# Designing a minibinder against a glyoxalase-like domain-containing protein

Our target was a glyoxalase-like domain-containing protein.

Target sequence: MSKLRAGTVLYAVDIERVAAFYAGVLDMDIGHAEAHYIVLNTPGYELVIQRVPEQIAATIVVDTPPRPRENTAIKPVFFVASLVNARTVAACLGGLLPDTEWRFGDFTVCDGIDPEGNVVQFRAVAR

Starting binder: KRVTYEDIQNAETLEEADALMDELEENIAEVAAAKGLSDEDLASSLKSLRKYVRKTFKLRQKAQ

Computed backbone of the complex, before any changes:
Amino acid sequence: MSKLRAGTVLYAVDIERVAAFYAGVLDMDIGHAEAHYIVLNTPGYELVIQRVPEQIAATIVVDTPPRPRENTAIKPVFFVASLVNARTVAACLGGLLPDTEWRFGDFTVCDGIDPEGNVVQFRAVAR
Amino acid sequence: KRVTYEDIQNAETLEEADALMDELEENIAEVAAAKGLSDEDLASSLKSLRKYVRKTFKLRQKAQ
Repeated sequence: MSKLRAGTVLYAVDIERVAAFYAGVLDMDIGHAEAHYIVLNTPGYELVIQRVPEQIAATIVVDTPPRPRENTAIKPVFFVASLVNARTVAACLGGLLPDTEWRFGDFTVCDGIDPEGNVVQFRAVAR
Repeated sequence: KRVTYEDIQNAETLEEADALMDELEENIAEVAAAKGLSDEDLASSLKSLRKYVRKTFKLRQKAQ
């Protein structure tokens, strides 16, 4: 029986900047890159950063620094080796992992934002 | 003034992109050291980011 795989398509105005954030923070391998999308991989999971169509992109305001996007139905969850390391890298790549953390099962958890304000949860094995 | 990914994105040559990536790595290491983290803890992430920078630079050149 095949191992279950999962993936996400994340829309972005600046796919190179957003994919750089995830490649660095999540330690993902670049699998494929084209003008309109970039594929990042880890075992069992694929993240596609897809360029928003130009006519829609013209209507989107991305703040600097980014503000959390509101009223979204989905919050992606990613696992990292260390929240402290992820936070350090994130700050240098245009995102933010705040100091606020909590416990969920065997994990320490932090909600952060990527360079375009997407809210993302990061989990590391609690120590 | 700290190097951003946008600076790397705007590099005109691969040599320039690599040099800016070196500066970004130094910035990350400085922040990590201030927090008491070792360079070893970040090595894998920085390696992955360097591969990303080189690959996307080459693709950007072909698109021009």

Every structure you will hear about was modelled, so take each effect on binding as a prediction rather than a measurement.

## Helix 1 and the middle of helix 3

When Tyr5Glu was introduced into the starting design, predicted binding declined. Tyr5, in the binder's helix 1, had rested against the target's Glu16, Arg17 and Ala20, and with glutamate there, the binder could not be placed reliably. Losing the broad ring while bringing an acid toward Glu16 was a plausible cause. The starting design remained the running best.

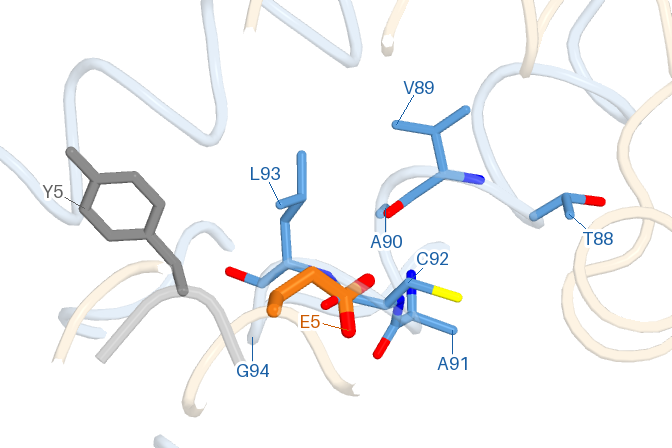
Tyr5Glu laid onto the earlier design's pose, with the old side chain gray, the new one orange and target residues Thr88 through Gly94 blue. Here and below, any dashes link polar atoms that lie close in one sampled model; some don't hold up in repeat predictions, and the text doesn't count them.

In terms of predicted binding, Gln9Tyr was neither a gain nor a loss. One turn along helix 1, Gln9 had hydrogen-bonded to the target's Asp14 and Glu16. Tyrosine gave up Asp14 but kept the bond to Glu16 and leaned against it, while binder Tyr5 lost its own contact there. It looked like an even trade, and glutamine stayed.

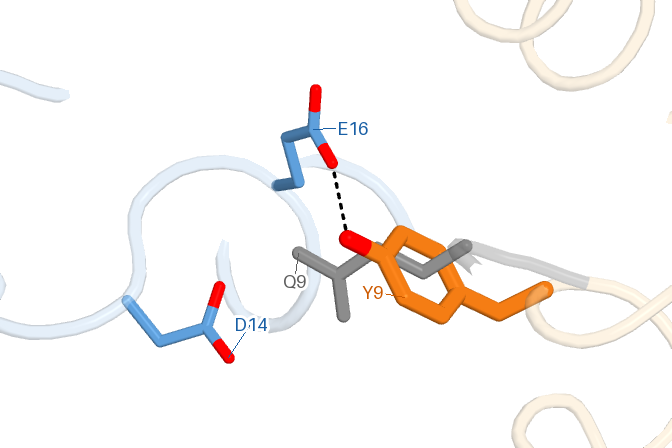
Gln9Tyr with the target's Asp14 and Glu16.

Ser48Asp, in helix 3, weakened modelled binding. The serine had sat against the target's Asp27 and hydrogen-bonded to it, whereas the mutant's position on the target was uncertain. A hydroxyl can donate a hydrogen bond to a carboxylate, but a second carboxylate tends to repel it, which probably explained the loss.

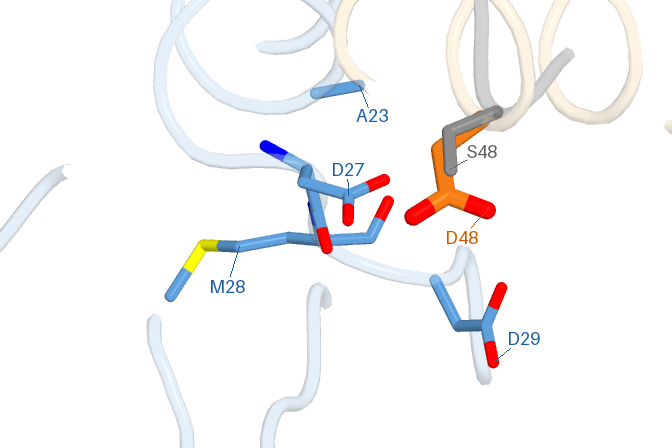
Ser48Asp with target residues Ala23, Asp27, Met28 and Asp29.

When Tyr52Phe went into helix 3, predicted binding improved greatly. Tyr52 had lain among the target's Glu16, Ala19, Ala20, Ala23, Ile30 and Ile38, with a hydrogen bond to the Glu16 backbone. Phenylalanine surrendered that bond, kept all those neighbours and reached Leu40 as well. Meanwhile, the binder's Tyr5 and Thr56 gained hydrogen bonds to Glu16.

Notice how nonpolar most of that pocket was. Burying a hydroxyl means stripping away its water, and without one the ring may have settled in more comfortably. This mutant became the running best, and the next steps built on it.

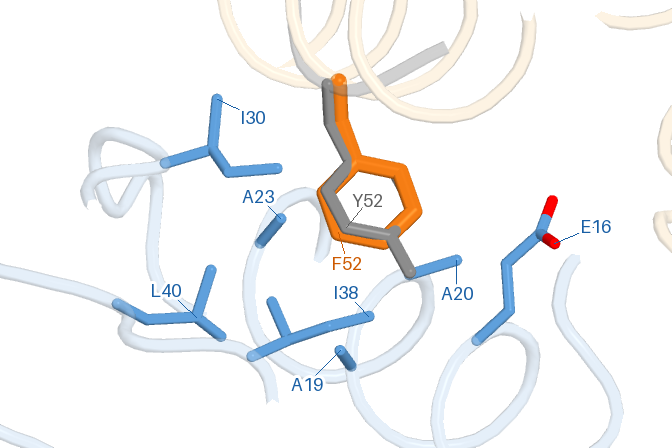
Tyr52Phe with the target's Glu16, Ala19, Ala20, Ala23, Ile30, Ile38 and Leu40.

For computed binding, Phe52Glu was a long step backward from the new running best. The ring had filled the space among the target's alanines, isoleucines and Leu40, and with glutamate no dependable arrangement of the complex emerged. Presumably those nonpolar walls offered nothing to compensate for burying a charge.

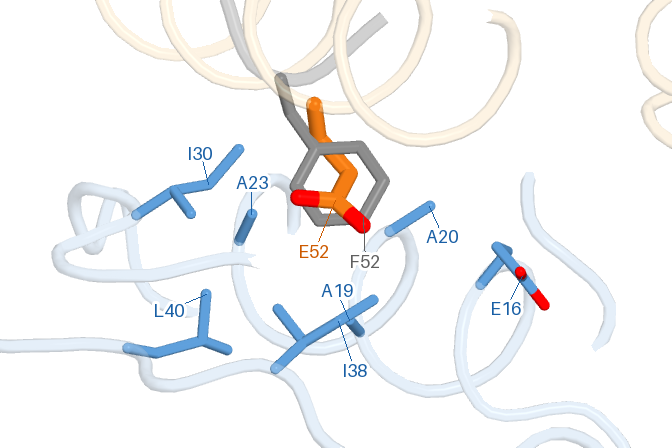
Phe52Glu with target residues including Ala20, Ile30, Ile38 and Leu40.

Back in helix 1, Gln9Arg left predicted binding essentially unchanged. Arginine replaced the hydrogen bond to the target's Asp14 with a salt bridge, but also came close to the positive charge of target Arg17. The binder's Tyr5 and Thr56 lost their hydrogen bonds to Glu16 too. Gains and costs seemed to cancel, and the mutation was not kept.

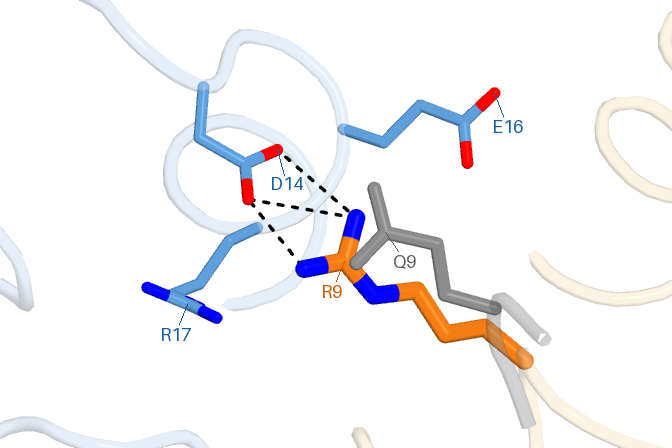
Gln9Arg with the target's Asp14, Glu16 and Arg17.

When Phe52Asp was introduced into the running best, modelled binding fell sharply. In place of a ring seated against the target's Ala20, Ile30 and their neighbours, we had a short acid and a binder that could not be docked with any certainty. Both acids had now told the same story, suggesting that this pocket needed nonpolar bulk.

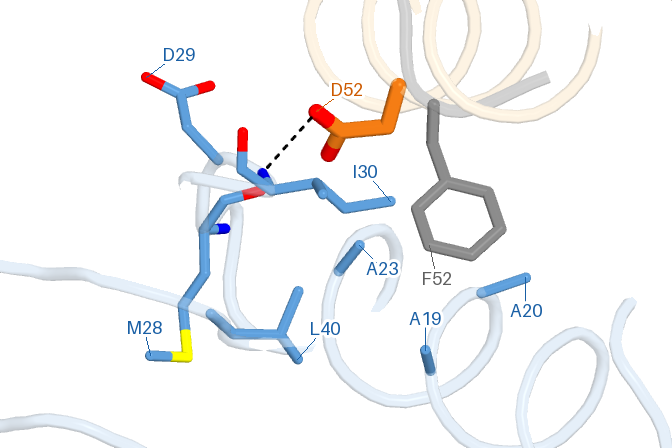
Phe52Asp with target residues including Ala19, Ala20, Ala23, Ile30 and Leu40.

## The aliphatic side chains of helices 2 and 3

In terms of expected binding, Leu49Ala was a step backward. From helix 3, Leu49 had spanned the target's Ala20 and Leu93. Alanine touched Cys92 instead, and the binder sat differently on the target. The leucine's reach may have helped set the binder's orientation in a way that a lone methyl group could not, and Leu49 stayed.

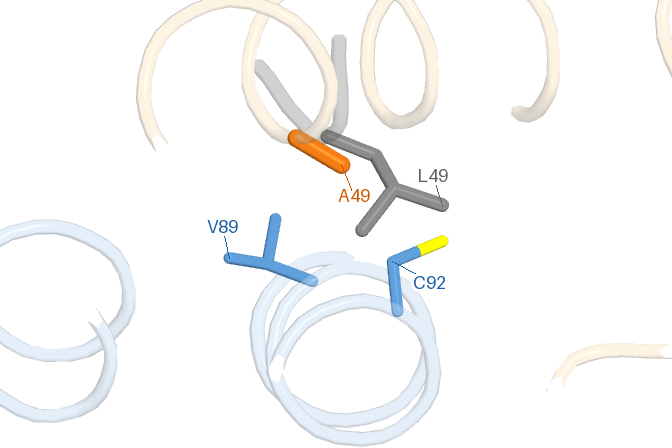
Leu49Ala, with the old binder laid onto the new pose, and the target's Val89 and Cys92.

Leu59Phe made no real difference to predicted binding. Near the end of helix 3, leucine had contacted the target's Ala33 and Glu34, while phenylalanine contacted only Ala33. The larger side chain apparently found no extra surface to cover, so the running best kept its leucine.

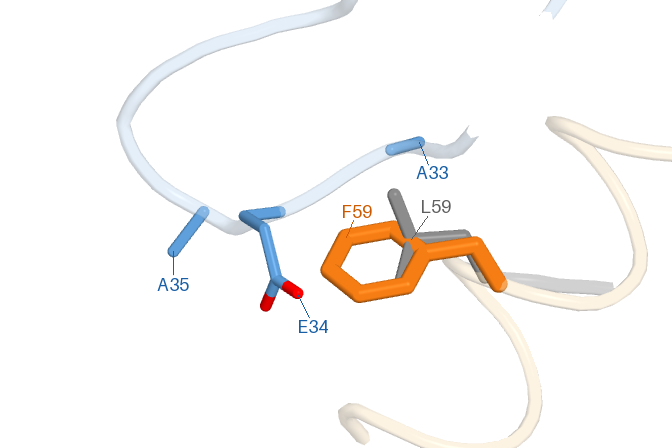
Leu59Phe with the target's Ala33, Glu34 and Ala35.

When Leu24Tyr was put into helix 2, computed binding declined steeply. Leu24 had only grazed the target's Cys92 and Leu93. Tyrosine hydrogen-bonded to the Cys92 backbone and pressed against Leu93, which sounds attractive until you consider the rest of the binder. Gln9 lost its bond to target Asp14, and Val31 and Lys35 came away from target Thr88 and Val84. The bulky ring may have made its local contacts at the expense of the wider fit.

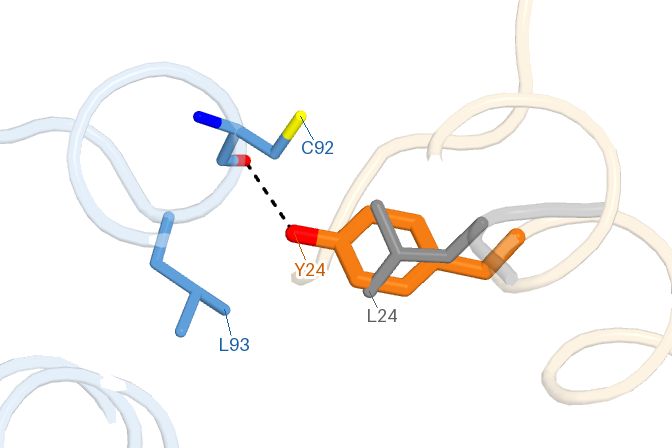
Leu24Tyr with the target's Cys92 and Leu93.

As for Ile28Val, also in helix 2, it was a setback for predicted binding. Isoleucine had rested on the target's Cys92, while valine, one carbon smaller, met Thr88. Some contacts appeared elsewhere, but binder Leu49 lost target Ala20 and binder Leu37 lost target Asn85. Even a conservative mutation seemed able to shift how the helices sat. Neither helix 2 mutation was carried forward.

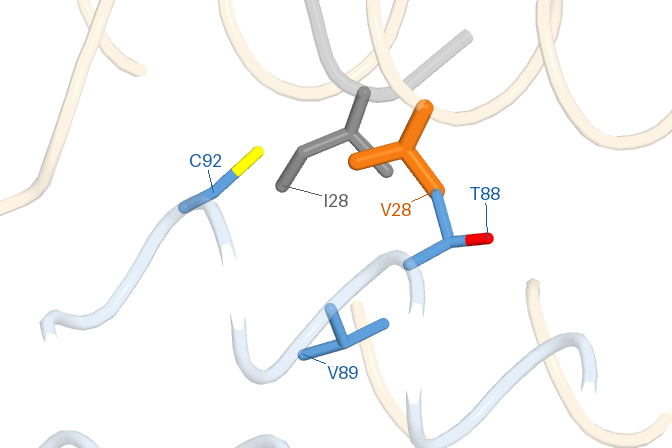
Ile28Val with the target's Thr88, Val89 and Cys92.

## The ends of helix 3, the N-terminal loop and helix 2

Arg60Asp greatly weakened modelled binding. At the far end of helix 3, Arg60 had formed a salt bridge with the target's Glu16. Aspartate made no lasting contact with the target, and binder Thr56 also lost its hydrogen bond to Glu16, although binder Gln9 gained one. The likeliest reading was that the long, positive side chain mattered beside this acid.

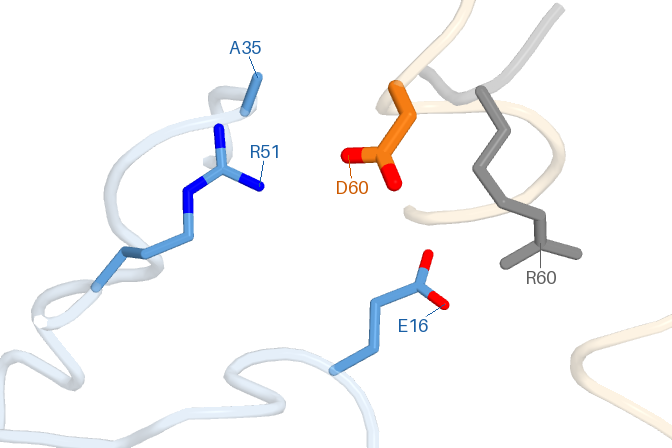
Arg60Asp with the target's Glu16, Ala35 and Arg51.

When Arg2Val was introduced into the binder's N-terminal loop, predicted binding declined. Neither arginine nor valine held a steady contact with the target, so the contacts did not explain this result. Arg2 stayed.

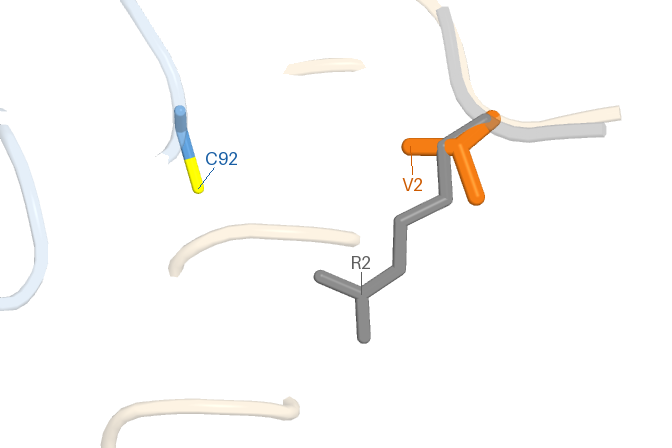
Arg2Val with the target's Cys92.

In computed binding, Asp41Leu lost ground to the running best. At the start of helix 3, Asp41 had just brushed the target's Asn85. Leucine lay against target Ala81 instead, while its binder neighbour Leu42 lost contact with Asn85 and binder Thr56 lost its bond to Glu16. The new nonpolar contact may have been too small a return for that disturbance.

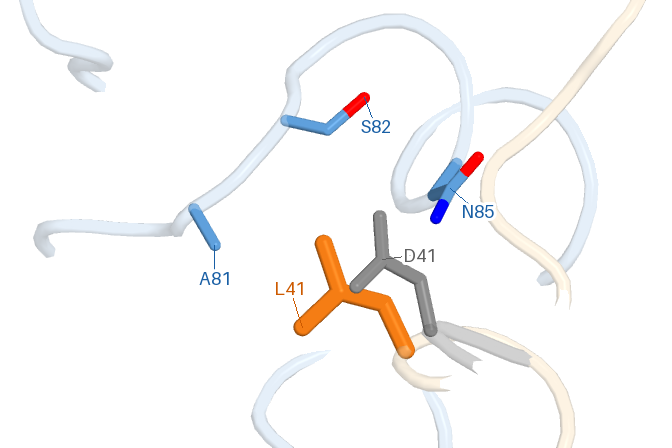
Asp41Leu with the target's Ala81, Ser82 and Asn85.

Ile28Tyr, back in helix 2, weakened predicted binding by a wide margin. Tyrosine left the target's Cys92 for Thr88 and Val89 and hydrogen-bonded to Asn85. Over in helix 3, binder Ser45 switched its hydrogen bond from the target's Gly24 backbone to Asn85, and binder Leu49 lost Ala20. Both a smaller and a larger residue at position 28 had now broken that Leu49 contact, suggesting that isoleucine acted as a well-sized spacer.

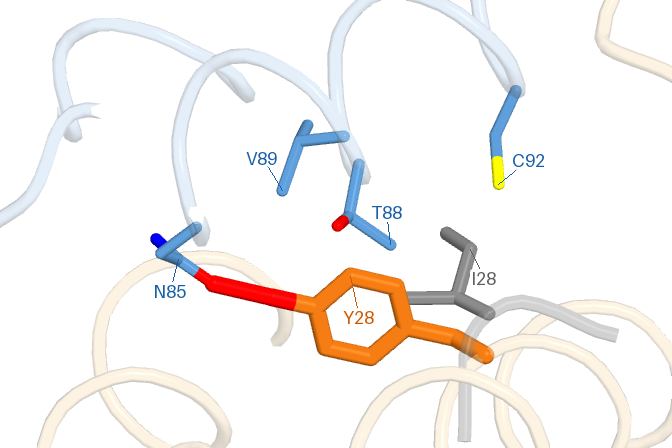
Ile28Tyr with the target's Asn85, Thr88, Val89 and Cys92.

With Arg60Tyr introduced, expected binding dropped. Tyrosine gave up the salt bridge to the target's Glu16, lying against Glu34 and Ile38 and hydrogen-bonding to the Glu34 backbone. Those contacts may explain why it cost less than aspartate had, but they apparently could not replace the charge pair. The running best still carried only Tyr52Phe.

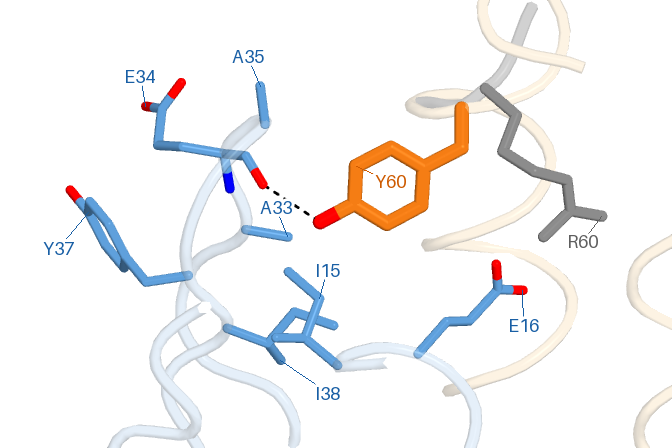
Arg60Tyr with target residues including Glu16, Glu34 and Ile38.

## The serines of helix 3

In terms of predicted binding, Ser44His was a large step backward. Serine had hydrogen-bonded to the target's Asp27, and histidine kept that bond while also resting against the same residue. Elsewhere, binder Lys35 gained a bond to target Thr88, and binder Thr56 lost its bond to Glu16. That loss had also accompanied the neutral Gln9Arg, so the contacts did not account for so large a drop.

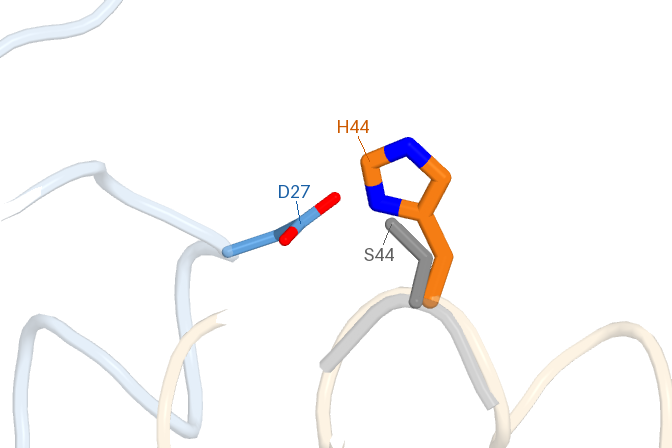
Ser44His with the target's Asp27.

Ser48Leu severely weakened modelled binding. Leucine touched the target's Asp27 and Met28 but could not supply serine's hydrogen bond to Asp27. One turn away, binder Phe52 lost contact with target Ala23 and Leu40, as though the added bulk had lifted the ring. Taken with Ser48Asp, this suggested a need for a small hydrogen-bond donor. Both Ser44 and Ser48 stayed.

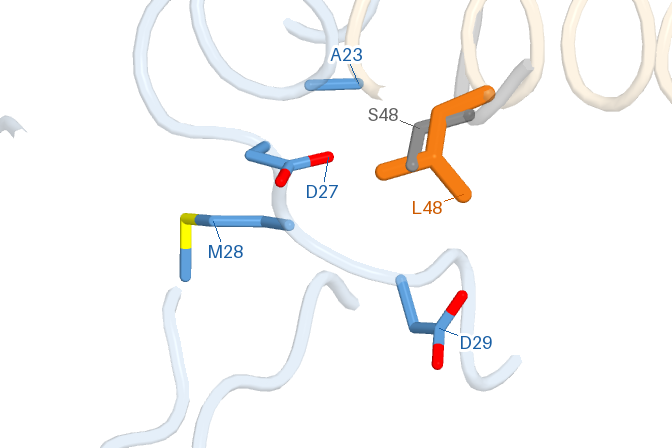
Ser48Leu with the target's Ala23, Asp27, Met28 and Asp29.

When Ser45Asn was introduced into the running best, predicted binding improved. Serine had hydrogen-bonded to the backbone of the target's Gly24. Asparagine bonded to the backbones of both Gly24 and Val25 and lay against Asp27, while binder Leu42 picked up target Val89. Its amide reaches farther than a hydroxyl and has two hydrogens to donate, which probably suited this stretch of backbone. The mutation joined the running best.

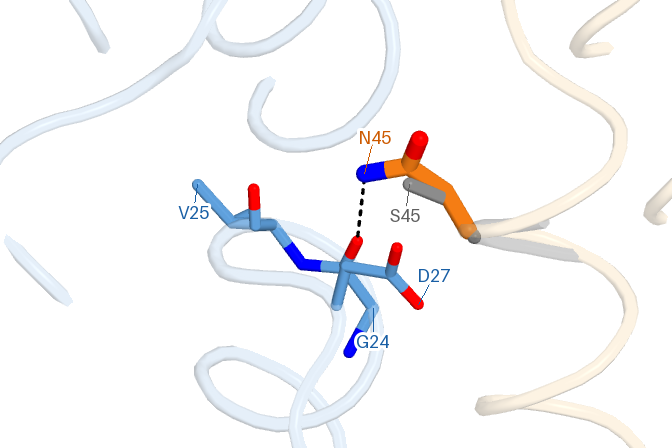
Ser45Asn with the target's Gly24, Val25 and Asp27.

## The interface as a whole

The best design overall was Ser45Asn + Tyr52Phe. It was predicted to bind far better than the starting design, and its interface was modelled with confidence.

Final binder: KRVTYEDIQNAETLEEADALMDELEENIAEVAAAKGLSDEDLASNLKSLRKFVRKTFKLRQKAQ

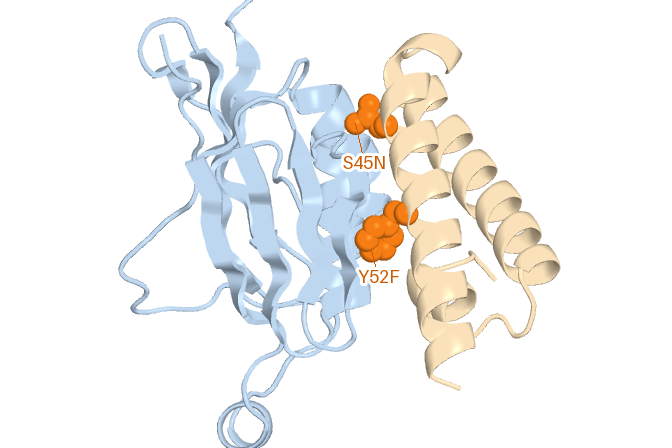
The final complex, with the target pale blue, the binder pale orange and the side chains of Ser45Asn + Tyr52Phe as orange spheres.

So what did this target want from a binder? Above all, the predictions favored a nonpolar ring at binder position 52, in the pocket lined by the target's Ala19, Ala20, Ala23, Ile30, Ile38 and Leu40. Around it, they favored Leu49 spanning target Ala20 and Leu93, Ile28 against target Cys92, and Tyr5 over target Glu16, Arg17 and Ala20.

For polar contacts, they favored Asn45 bonding to the target's Gly24 and Val25 backbone, small serines at positions 44 and 48 facing target Asp27, and Arg60 paired with target Glu16. Binder positions 9 and 59 tolerated the mutations tried without benefiting.

The predictions argued against acids at binder positions 5, 48, 52 and 60, against extra bulk at 24, 28, 44 and 48, and against trimming 28 or 49. They also preferred Arg2 and Asp41 to the nonpolar replacements tried. Many mutations made a new contact and still lowered predicted binding, whereas the two that raised it were modest changes that kept their existing target partners and added to them.